Target, a DUF4259 domain-containing protein from Streptosporangiales: MGAWDYGPFDNDGALDLLGELDGVDDVAAAVTRAMREMLDADDYIEGPDMSGAVAVACLVAARRSRSPEAGNASTWLTANPFDVSDDLRKLAAETLERALRPDDNELYDLWAEAEALDIWTTRLQPYRTALR
Starting binder, a 72-residue minibinder: MSEEVEELLEEARRFIREALESGDMSIAVIAFRIAQIKRRVARRAEDEETREEAYDILEELLEELKERAEAQ

Here is the predicted structure of the unmutated complex.
Amino acid sequence: MGAWDYGPFDNDGALDLLGELDGVDDVAAAVTRAMREMLDADDYIEGPDMSGAVAVACLVAARRSRSPEAGNASTWLTANPFDVSDDLRKLAAETLERALRPDDNELYDLWAEAEALDIWTTRLQPYRTALR
Amino acid sequence: MSEEVEELLEEARRFIREALESGDMSIAVIAFRIAQIKRRVARRAEDEETREEAYDILEELLEELKERAEAQ
Repeated sequence: MGAWDYGPFDNDGALDLLGELDGVDDVAAAVTRAMREMLDADDYIEGPDMSGAVAVACLVAARRSRSPEAGNASTWLTANPFDVSDDLRKLAAETLERALRPDDNELYDLWAEAEALDIWTTRLQPYRTALR
Repeated sequence: MSEEVEELLEEARRFIREALESGDMSIAVIAFRIAQIKRRVARRAEDEETREEAYDILEELLEELKERAEAQ
């Protein structure tokens, strides 16, 4: 299972989590739980788990800003409406900041080994901005 | 070299072939996927010699891809 581009939805960890959360009754609670599970980890965070958390944080950003999304993210957002509270906004912002820290972070380590941290970080910037 | 490690190397060869045929995947994304395969090799290799041999093969595949991309 892997990735095919730099975006937050361009990987299997992201798509697997979006599929798991599709159609749930309380979308805001579900995305909240996914991000908190990653943030509350006290050991090494494996790439798929971080990728999933980043993806849902970016869905929160996209819901808030109404930014155009393509493919699976757009379909998911249309099918799964939810409101973005200030607490949810802050949690999503914190999630993206955690993904950019190198400690205990396999996703970060993989982009670092690929010598593409700058590209990957740049692709996250619009989402981080939308969460301010 | 164990059968499990050989299967990982074959996965890498197949992935690189598919990436070259599609033309849509960047060198950095391919390097990301090679890094993932290297971690799986580290978990399955019986000893350091097997791991290092597999790493050499993976690095050579990536280098050949980089050379081909620059020639394009």

The site on the target has two parts. One is a helical stretch running from E106 to A116, which offers the greasy residues L107, L110 and W111 alongside the acidic E106, D109 and E113. The other is the loop at the start of the chain, M1 to Y6, with Y44 from another loop nearby. The binder met this surface mostly with its helix 2. In the starting design, F32 sat among the target's A3, L107, L110 and W111, while V29 lay against W4, D5 and Y6. R33 reached the backbone of A3, R39 hydrogen-bonded to Y44, and K38 formed a salt bridge with E113. All the structures and binding outcomes described here came from a structure prediction model, not from experiments, so whether any of these designs truly binds is unknown. Each variant below was built on the best design so far, which at first was the starting design.

The first variant was F32T + A35S, and it was a far poorer predicted binder than the starting design, which stayed the best design so far. Both positions are in helix 2. F32 had filled the patch made by the target's A3, L107, L110 and W111, and A35 had rested against E113. With T32 and S35 the model found no placement it could trust, so there are no new contacts to read. A likely reason is that threonine is too small and too polar to replace a phenylalanine in a greasy patch, though the two mutations were not separated.

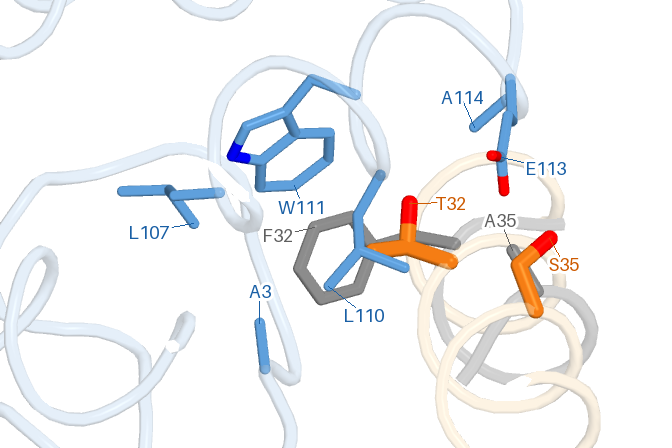
Close-up of F32T + A35S, with the old side chains in gray, the new ones in orange and the target's A3, L107, L110, W111, E113 and A114 in blue. Throughout, dashed lines are the polar contacts of just the one model drawn; the discussion ignores those that don't recur across predictions.

Next came R33K + R39H, about an equal predicted binder to the best design so far, so it was not carried forward. R33 had touched the target's G2 and hydrogen-bonded to the backbone of A3; K33 only grazed M1. R39 had bonded to Y44 and lain along E106 and L110, whereas H39 hydrogen-bonded to E106 and E113 and kept L110. The binder's Q36 also picked up M1, while K38 lost its salt bridge with E113. Gains and losses probably offset each other.

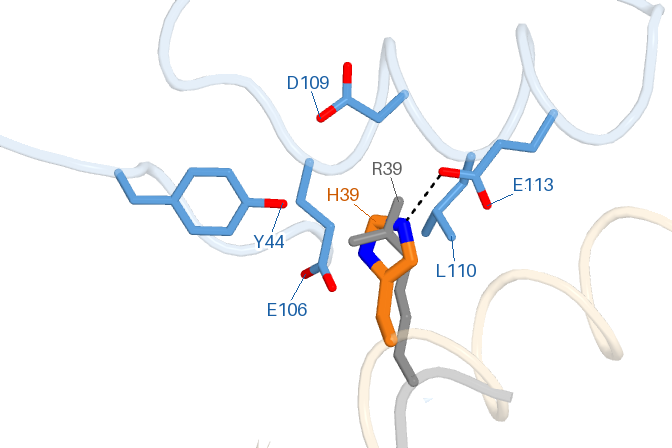
Close-up of R39H, with the target's Y44, E106, D109, L110 and E113.

The variant V29P + Q36M was a far poorer predicted binder, and the starting design was kept. V29, near the start of helix 2, had covered the target's W4, D5 and Y6; P29 held on to W4 and Y6 but not D5. M36 still met L110, just as Q36 had. The binder's S26, in the loop before the helix, lost its hydrogen bond to Y6. These are modest changes for so large a drop, and the contacts alone do not account for it.

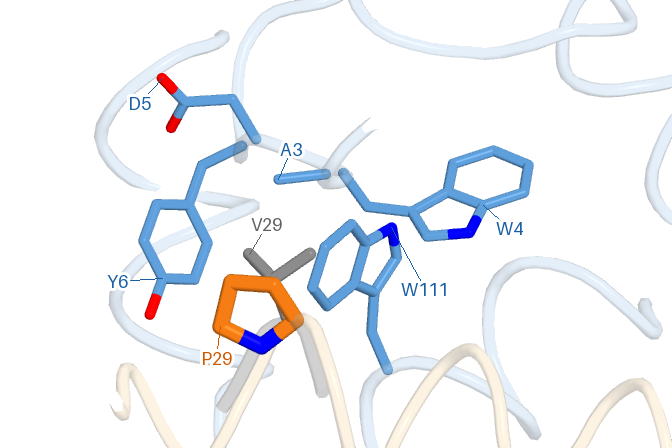
Close-up of V29P, with the target's A3, W4, D5, Y6 and W111.

F32E + A35R followed, again a far poorer predicted binder, and it was dropped. The phenylalanine's place among A3, L107, L110 and W111 went to a glutamate, and the small alanine facing the target's E113 became an arginine. No dependable pose came back. An arginine near E113 looks reasonable on charge, so the likelier problem is a negative charge in a greasy patch, but the pair was only tried together.

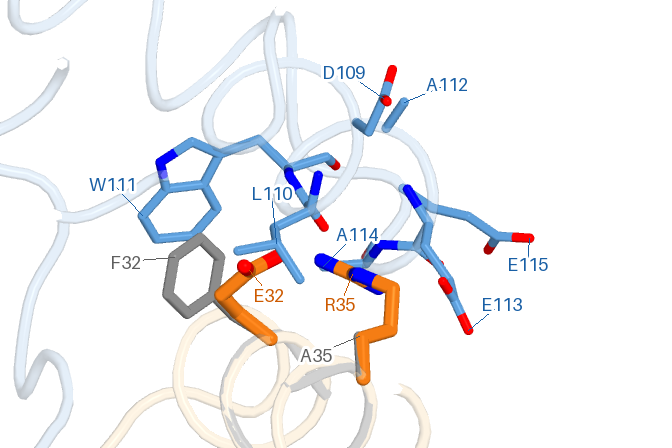
Close-up of F32E + A35R, the variant laid onto the earlier design's pose, with the target's D109, L110, W111, A112, E113, A114 and E115.

With F32I + R39Y the result was once more a far poorer predicted binder, and the starting design remained the one to beat. Isoleucine is greasy like phenylalanine but smaller and not aromatic. At position 39, tyrosine replaced the arginine that had reached the target's Y44, E106 and L110. The model gave no reliable pose, so neither mutation can be singled out. One inference is that a greasy side chain at 32 is not enough if it lacks the phenylalanine's size or ring.

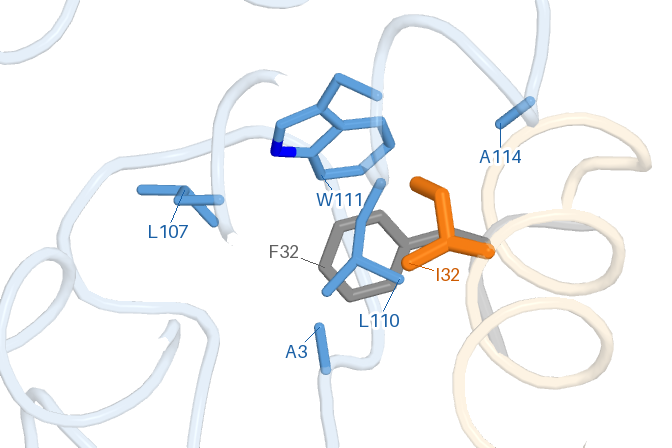
Close-up of F32I, the variant laid onto the earlier design's pose, with the target's A3, L107, L110, W111 and A114.

V29H + R33K was also a far poorer predicted binder and was not kept. V29 had been a compact greasy contact for the target's W4, D5 and Y6, and R33 had held G2 and the backbone of A3. Neither replacement could be placed with confidence. Since R33K had already appeared in a variant that came out about equal, V29H is the stronger suspect, perhaps because histidine is more polar than valine.

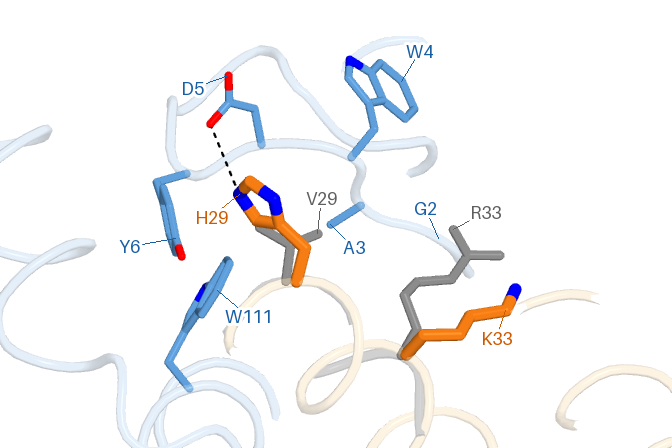
Close-up of V29H + R33K, with the target's G2, A3, W4, D5, Y6 and W111.

The variant A31Y + R39E was a far poorer predicted binder, leaving the best design so far unchanged. A31 is a small helix 2 residue that had rested against the target's A114, and tyrosine is much bulkier. R39 had been a positive side chain beside E106, and glutamate reverses that charge. Again no pose was trustworthy. Repulsion between E39 and the target's acidic residues is a reasonable guess, but the bulk at 31 could matter as much.

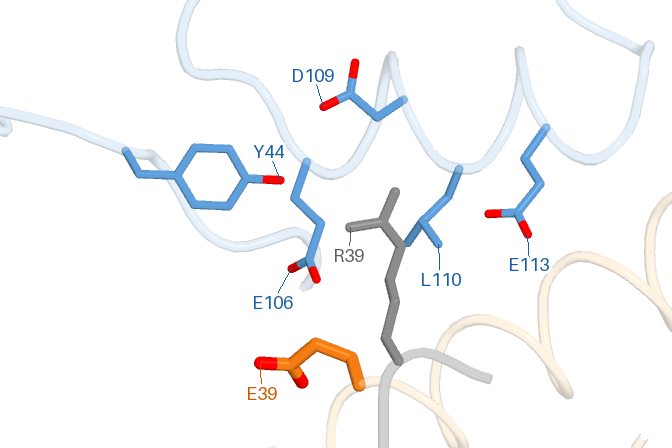
Close-up of R39E, with the target's Y44, E106, D109, L110 and E113.

F32E + R33K was another far poorer predicted binder, and it too was set aside. It put glutamate back into the patch of A3, L107, L110 and W111, this time with a lysine where R33 had bonded to the backbone of A3. The model offered no firm pose. Both variants with E32 fell far behind, each with a different partner, which fits the idea that this patch disfavors a charge.

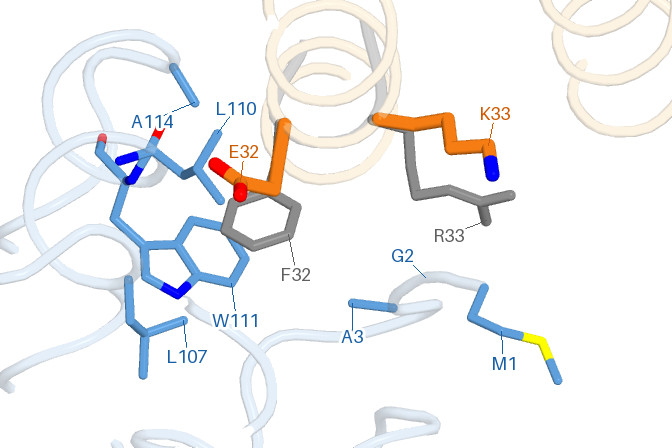
Close-up of F32E + R33K, the variant laid onto the earlier design's pose, with the target's M1, G2, A3, L107, L110, W111 and A114.

Q36E + R39H was a better predicted binder and became the best design so far. E36 kept the contact with the target's L110 that Q36 had made and added M1. H39 gave up Y44 but hydrogen-bonded to both E106 and E113 while still lying against L110. The binder's R43 gained a salt bridge with E106, and K38 lost its own with E113. The improvement may come from histidine's ability to hydrogen-bond with acidic neighbors, but no variant isolated it from Q36E.

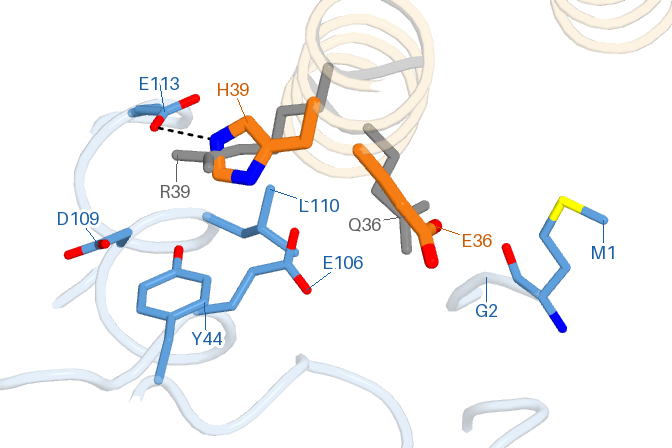
Close-up of Q36E + R39H, with the target's M1, G2, Y44, E106, D109, L110 and E113.

On that new design, R40Q + R43K was about an equal predicted binder, so the best design so far stayed in place. R40 had only skimmed the target's M1, and Q40 made no lasting contact. R43 had paired with E106; K43 paired with E46 instead. Lysine carries the same positive charge as arginine, which may be why trading one acidic partner for another made little difference.

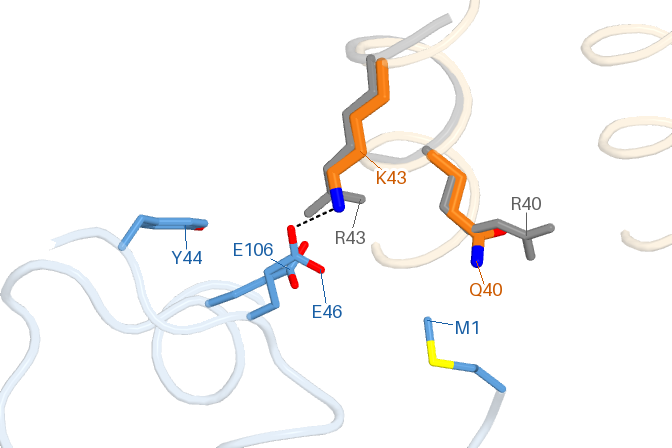
Close-up of R40Q + R43K, with the target's M1, Y44, E46 and E106.

The loop ahead of helix 2 was changed in M25S + S26W, a poorer predicted binder that was not carried forward. M25 had lain against the target's W4, and S25 made no steady contact. S26 had hydrogen-bonded to Y6, while W26 merely skimmed W4 and D5. The binder's R33 also lost G2. Serine is probably too small and polar to stand in for methionine against a tryptophan, and the new tryptophan did not make up the loss.

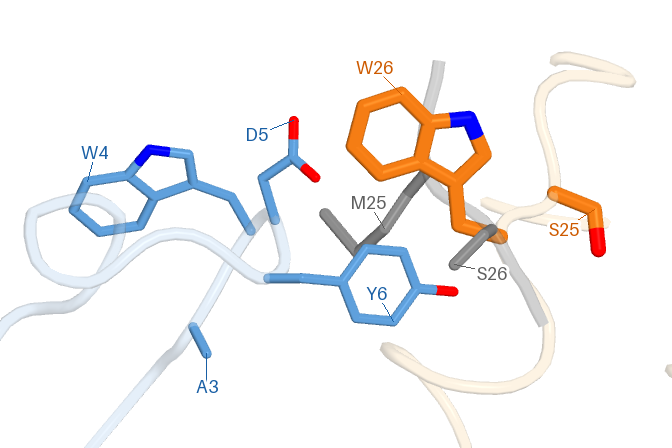
Close-up of M25S + S26W, with the target's A3, W4, D5 and Y6.

A28P + R44A was a better predicted binder and replaced the previous best design. P28, at the start of helix 2, still rested against the target's Y6, as A28 had. Position 44 had no steady contact with the target either before or after. The contacts therefore do not explain the gain. Proline is often well tolerated in the first turn of a helix, which may be part of it, but the two mutations were never separated.

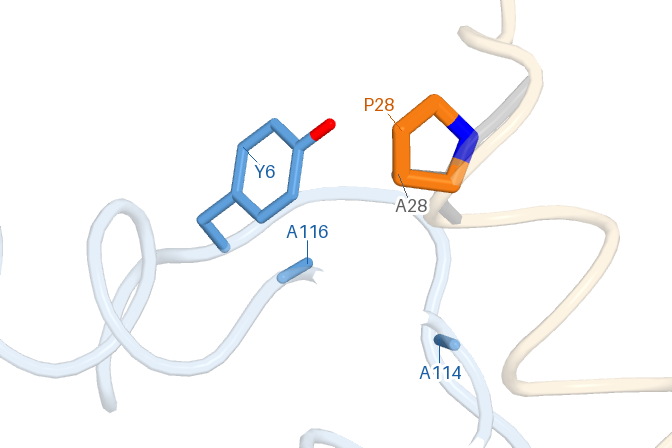
Close-up of A28P, with the target's Y6, A114 and A116.

A19R + A31G, made on this updated design, was a far poorer predicted binder and was dropped. A19, in helix 1, had no steady contact, and R19 only grazed the target's W4. A31 had rested against A114, a contact that G31 reduced to a light touch. Elsewhere, M25 lost W4 and R33 lost A3. Glycine has no side chain to fill the space beside A114, but that small loss is unlikely to be the whole story.

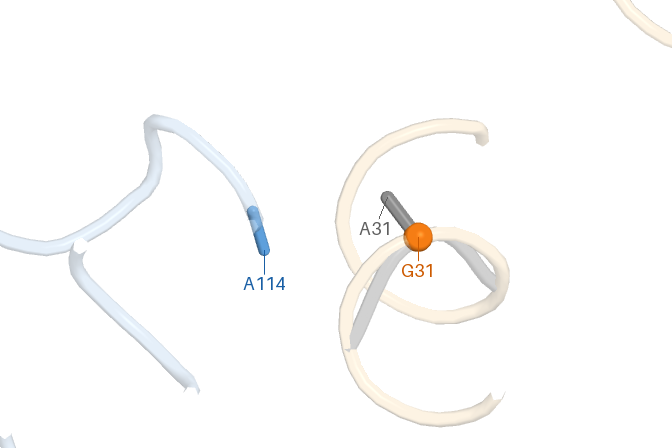
Close-up of A31G, with the target's A114.

V29W + H39K was a far poorer predicted binder, and the best design so far was kept. The binder shifted on the target. W29 met Y6 and W111 but left W4 and D5, while K39 formed a salt bridge with E106 and lost the hydrogen bonds H39 had made to E106 and E113. P28 gained I119 and K38 regained E113, yet M25 lost W4, F32 lost A3 and R33 lost G2. The larger tryptophan may have forced the shift.

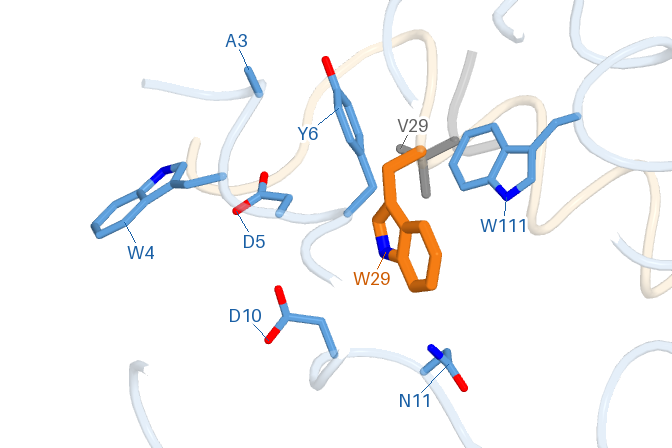
Close-up of V29W, with the target's A3, W4, D5, Y6, D10, N11 and W111.

The variant R33Y + H39L was likewise a far poorer predicted binder and went no further. R33 had met the target's G2 and A3 and hydrogen-bonded to the backbone of A3; Y33 made no steady contact at all. L39 still lay against E106 and L110, but the hydrogen bonds to E106 and E113 were gone, as expected for a side chain that cannot form them. Either loss could have contributed.

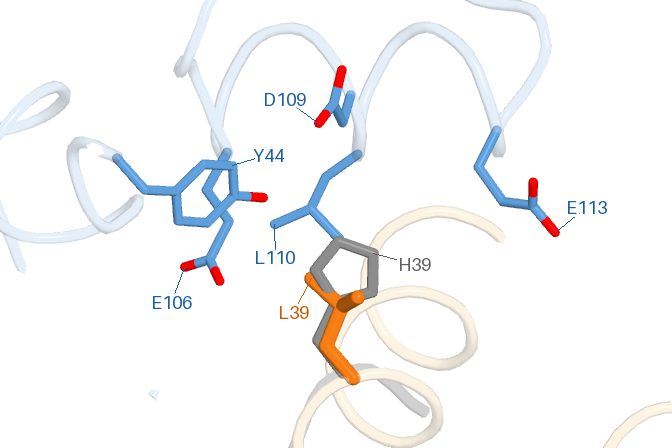
Close-up of H39L, with the target's Y44, E106, D109, L110 and E113.

F32W + A35K was a far poorer predicted binder, and the best design so far held. Tryptophan is aromatic like phenylalanine, but larger, and it had to fit among the target's A3, L107, L110 and W111. K35 replaced the small alanine beside E113. No believable pose emerged. Excess size at position 32 is a plausible cause, with the lysine's share unknown.

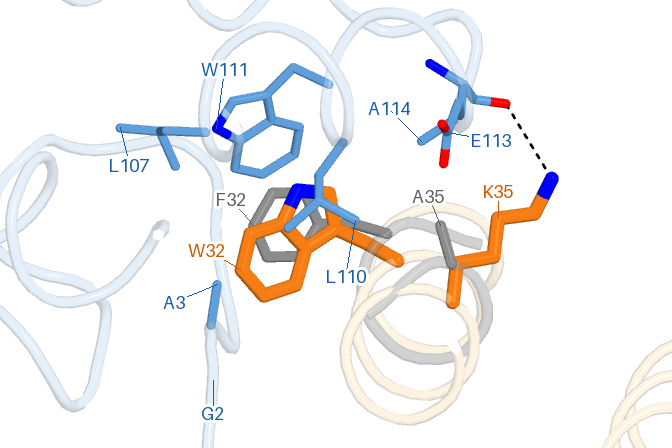
Close-up of F32W + A35K, with the target's G2, A3, L107, L110, W111, E113 and A114.

F32I + R40W was a far poorer predicted binder as well, and it was not adopted. Isoleucine returned to position 32, now with a tryptophan replacing R40, which had only skimmed the target's M1. The pose was again too uncertain to interpret. I32 had now fallen far behind with two different partners, which supports, without proving, a need for phenylalanine there.

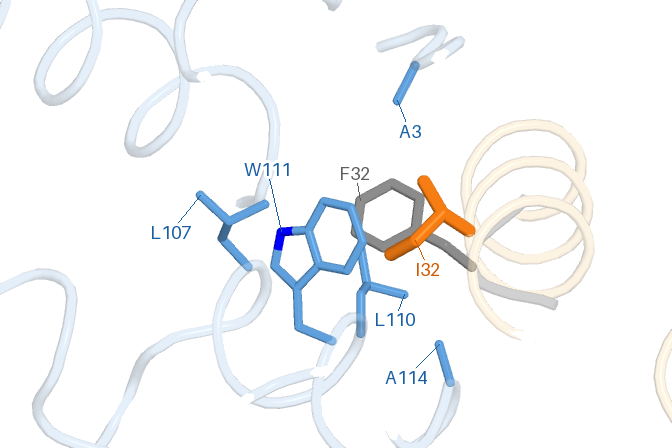
Close-up of F32I, with the target's A3, L107, L110, W111 and A114.

A31R + R40I was a poorer predicted binder, though not by as much as many others, and it was left behind. R31 kept the contact with the target's A114 and added a salt bridge with E115, while I40 lost the light touch on M1 that R40 had made. The contacts on their own would not have suggested a decline. A long, charged side chain may simply cost more than it gains where a small one already fits.

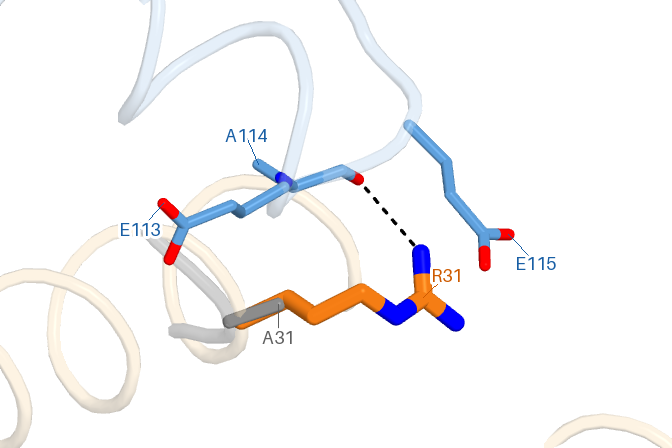
Close-up of A31R, with the target's E113, A114 and E115.

That was the last variant, so the best design overall is the one that took up Q36E + R39H and then A28P + R44A. It was a far better predicted binder than the starting design, with a confidently modelled interface.

Final binder: MSEEVEELLEEARRFIREALESGDMSIPVIAFRIAEIKHRVARAAEDEETREEAYDILEELLEELKERAEAQ

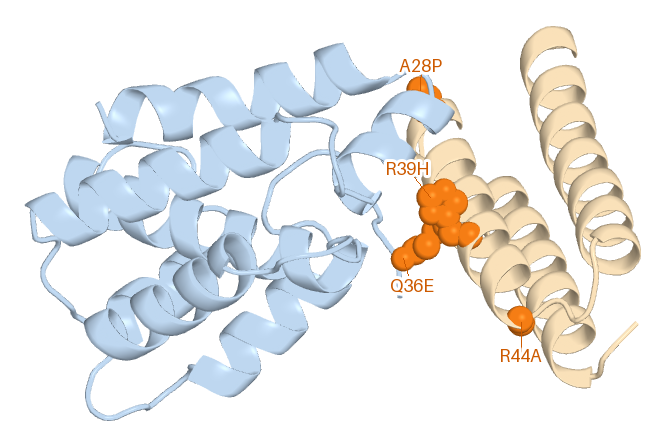
The whole final complex, with the target in pale blue, the binder in pale orange and the side chains that differ from the start shown as orange spheres.

Taken together, the predictions favor a binder whose helix 2 puts a phenylalanine at position 32, among the target's A3, L107, L110 and W111. Threonine, glutamate, isoleucine and tryptophan all fell far behind there, each alongside another mutation, so the safest choice is to leave F32 alone. Valine is favored at 29, against W4, D5 and Y6, since proline, histidine and tryptophan all did much worse in pairs. Position 31 seems to want a small alanine beside A114: glycine, tyrosine and arginine all came with declines.

At 39, near E106 and E113, histidine is the favored choice and the original arginine was workable, while variants with glutamate, tyrosine, lysine or leucine were far poorer. A positive charge at 43 suits the acidic residues nearby, and arginine and lysine looked interchangeable. Arginine at 33 is worth keeping for its bond to the backbone of A3; lysine was tolerated once, next to R39H, but tyrosine lost every contact. In the loop, M25 against W4 and S26 bonded to Y6 are best kept together, as they were only changed together.

Some positions remain open. Glutamate at 36 and proline at 28 arrived with gains but were never tested alone, and the alanine at 35 was only changed along with F32. Overall, the predictions advise against placing charge or the wrong size in the greasy patch, negative charge at 39, and bulk at 31.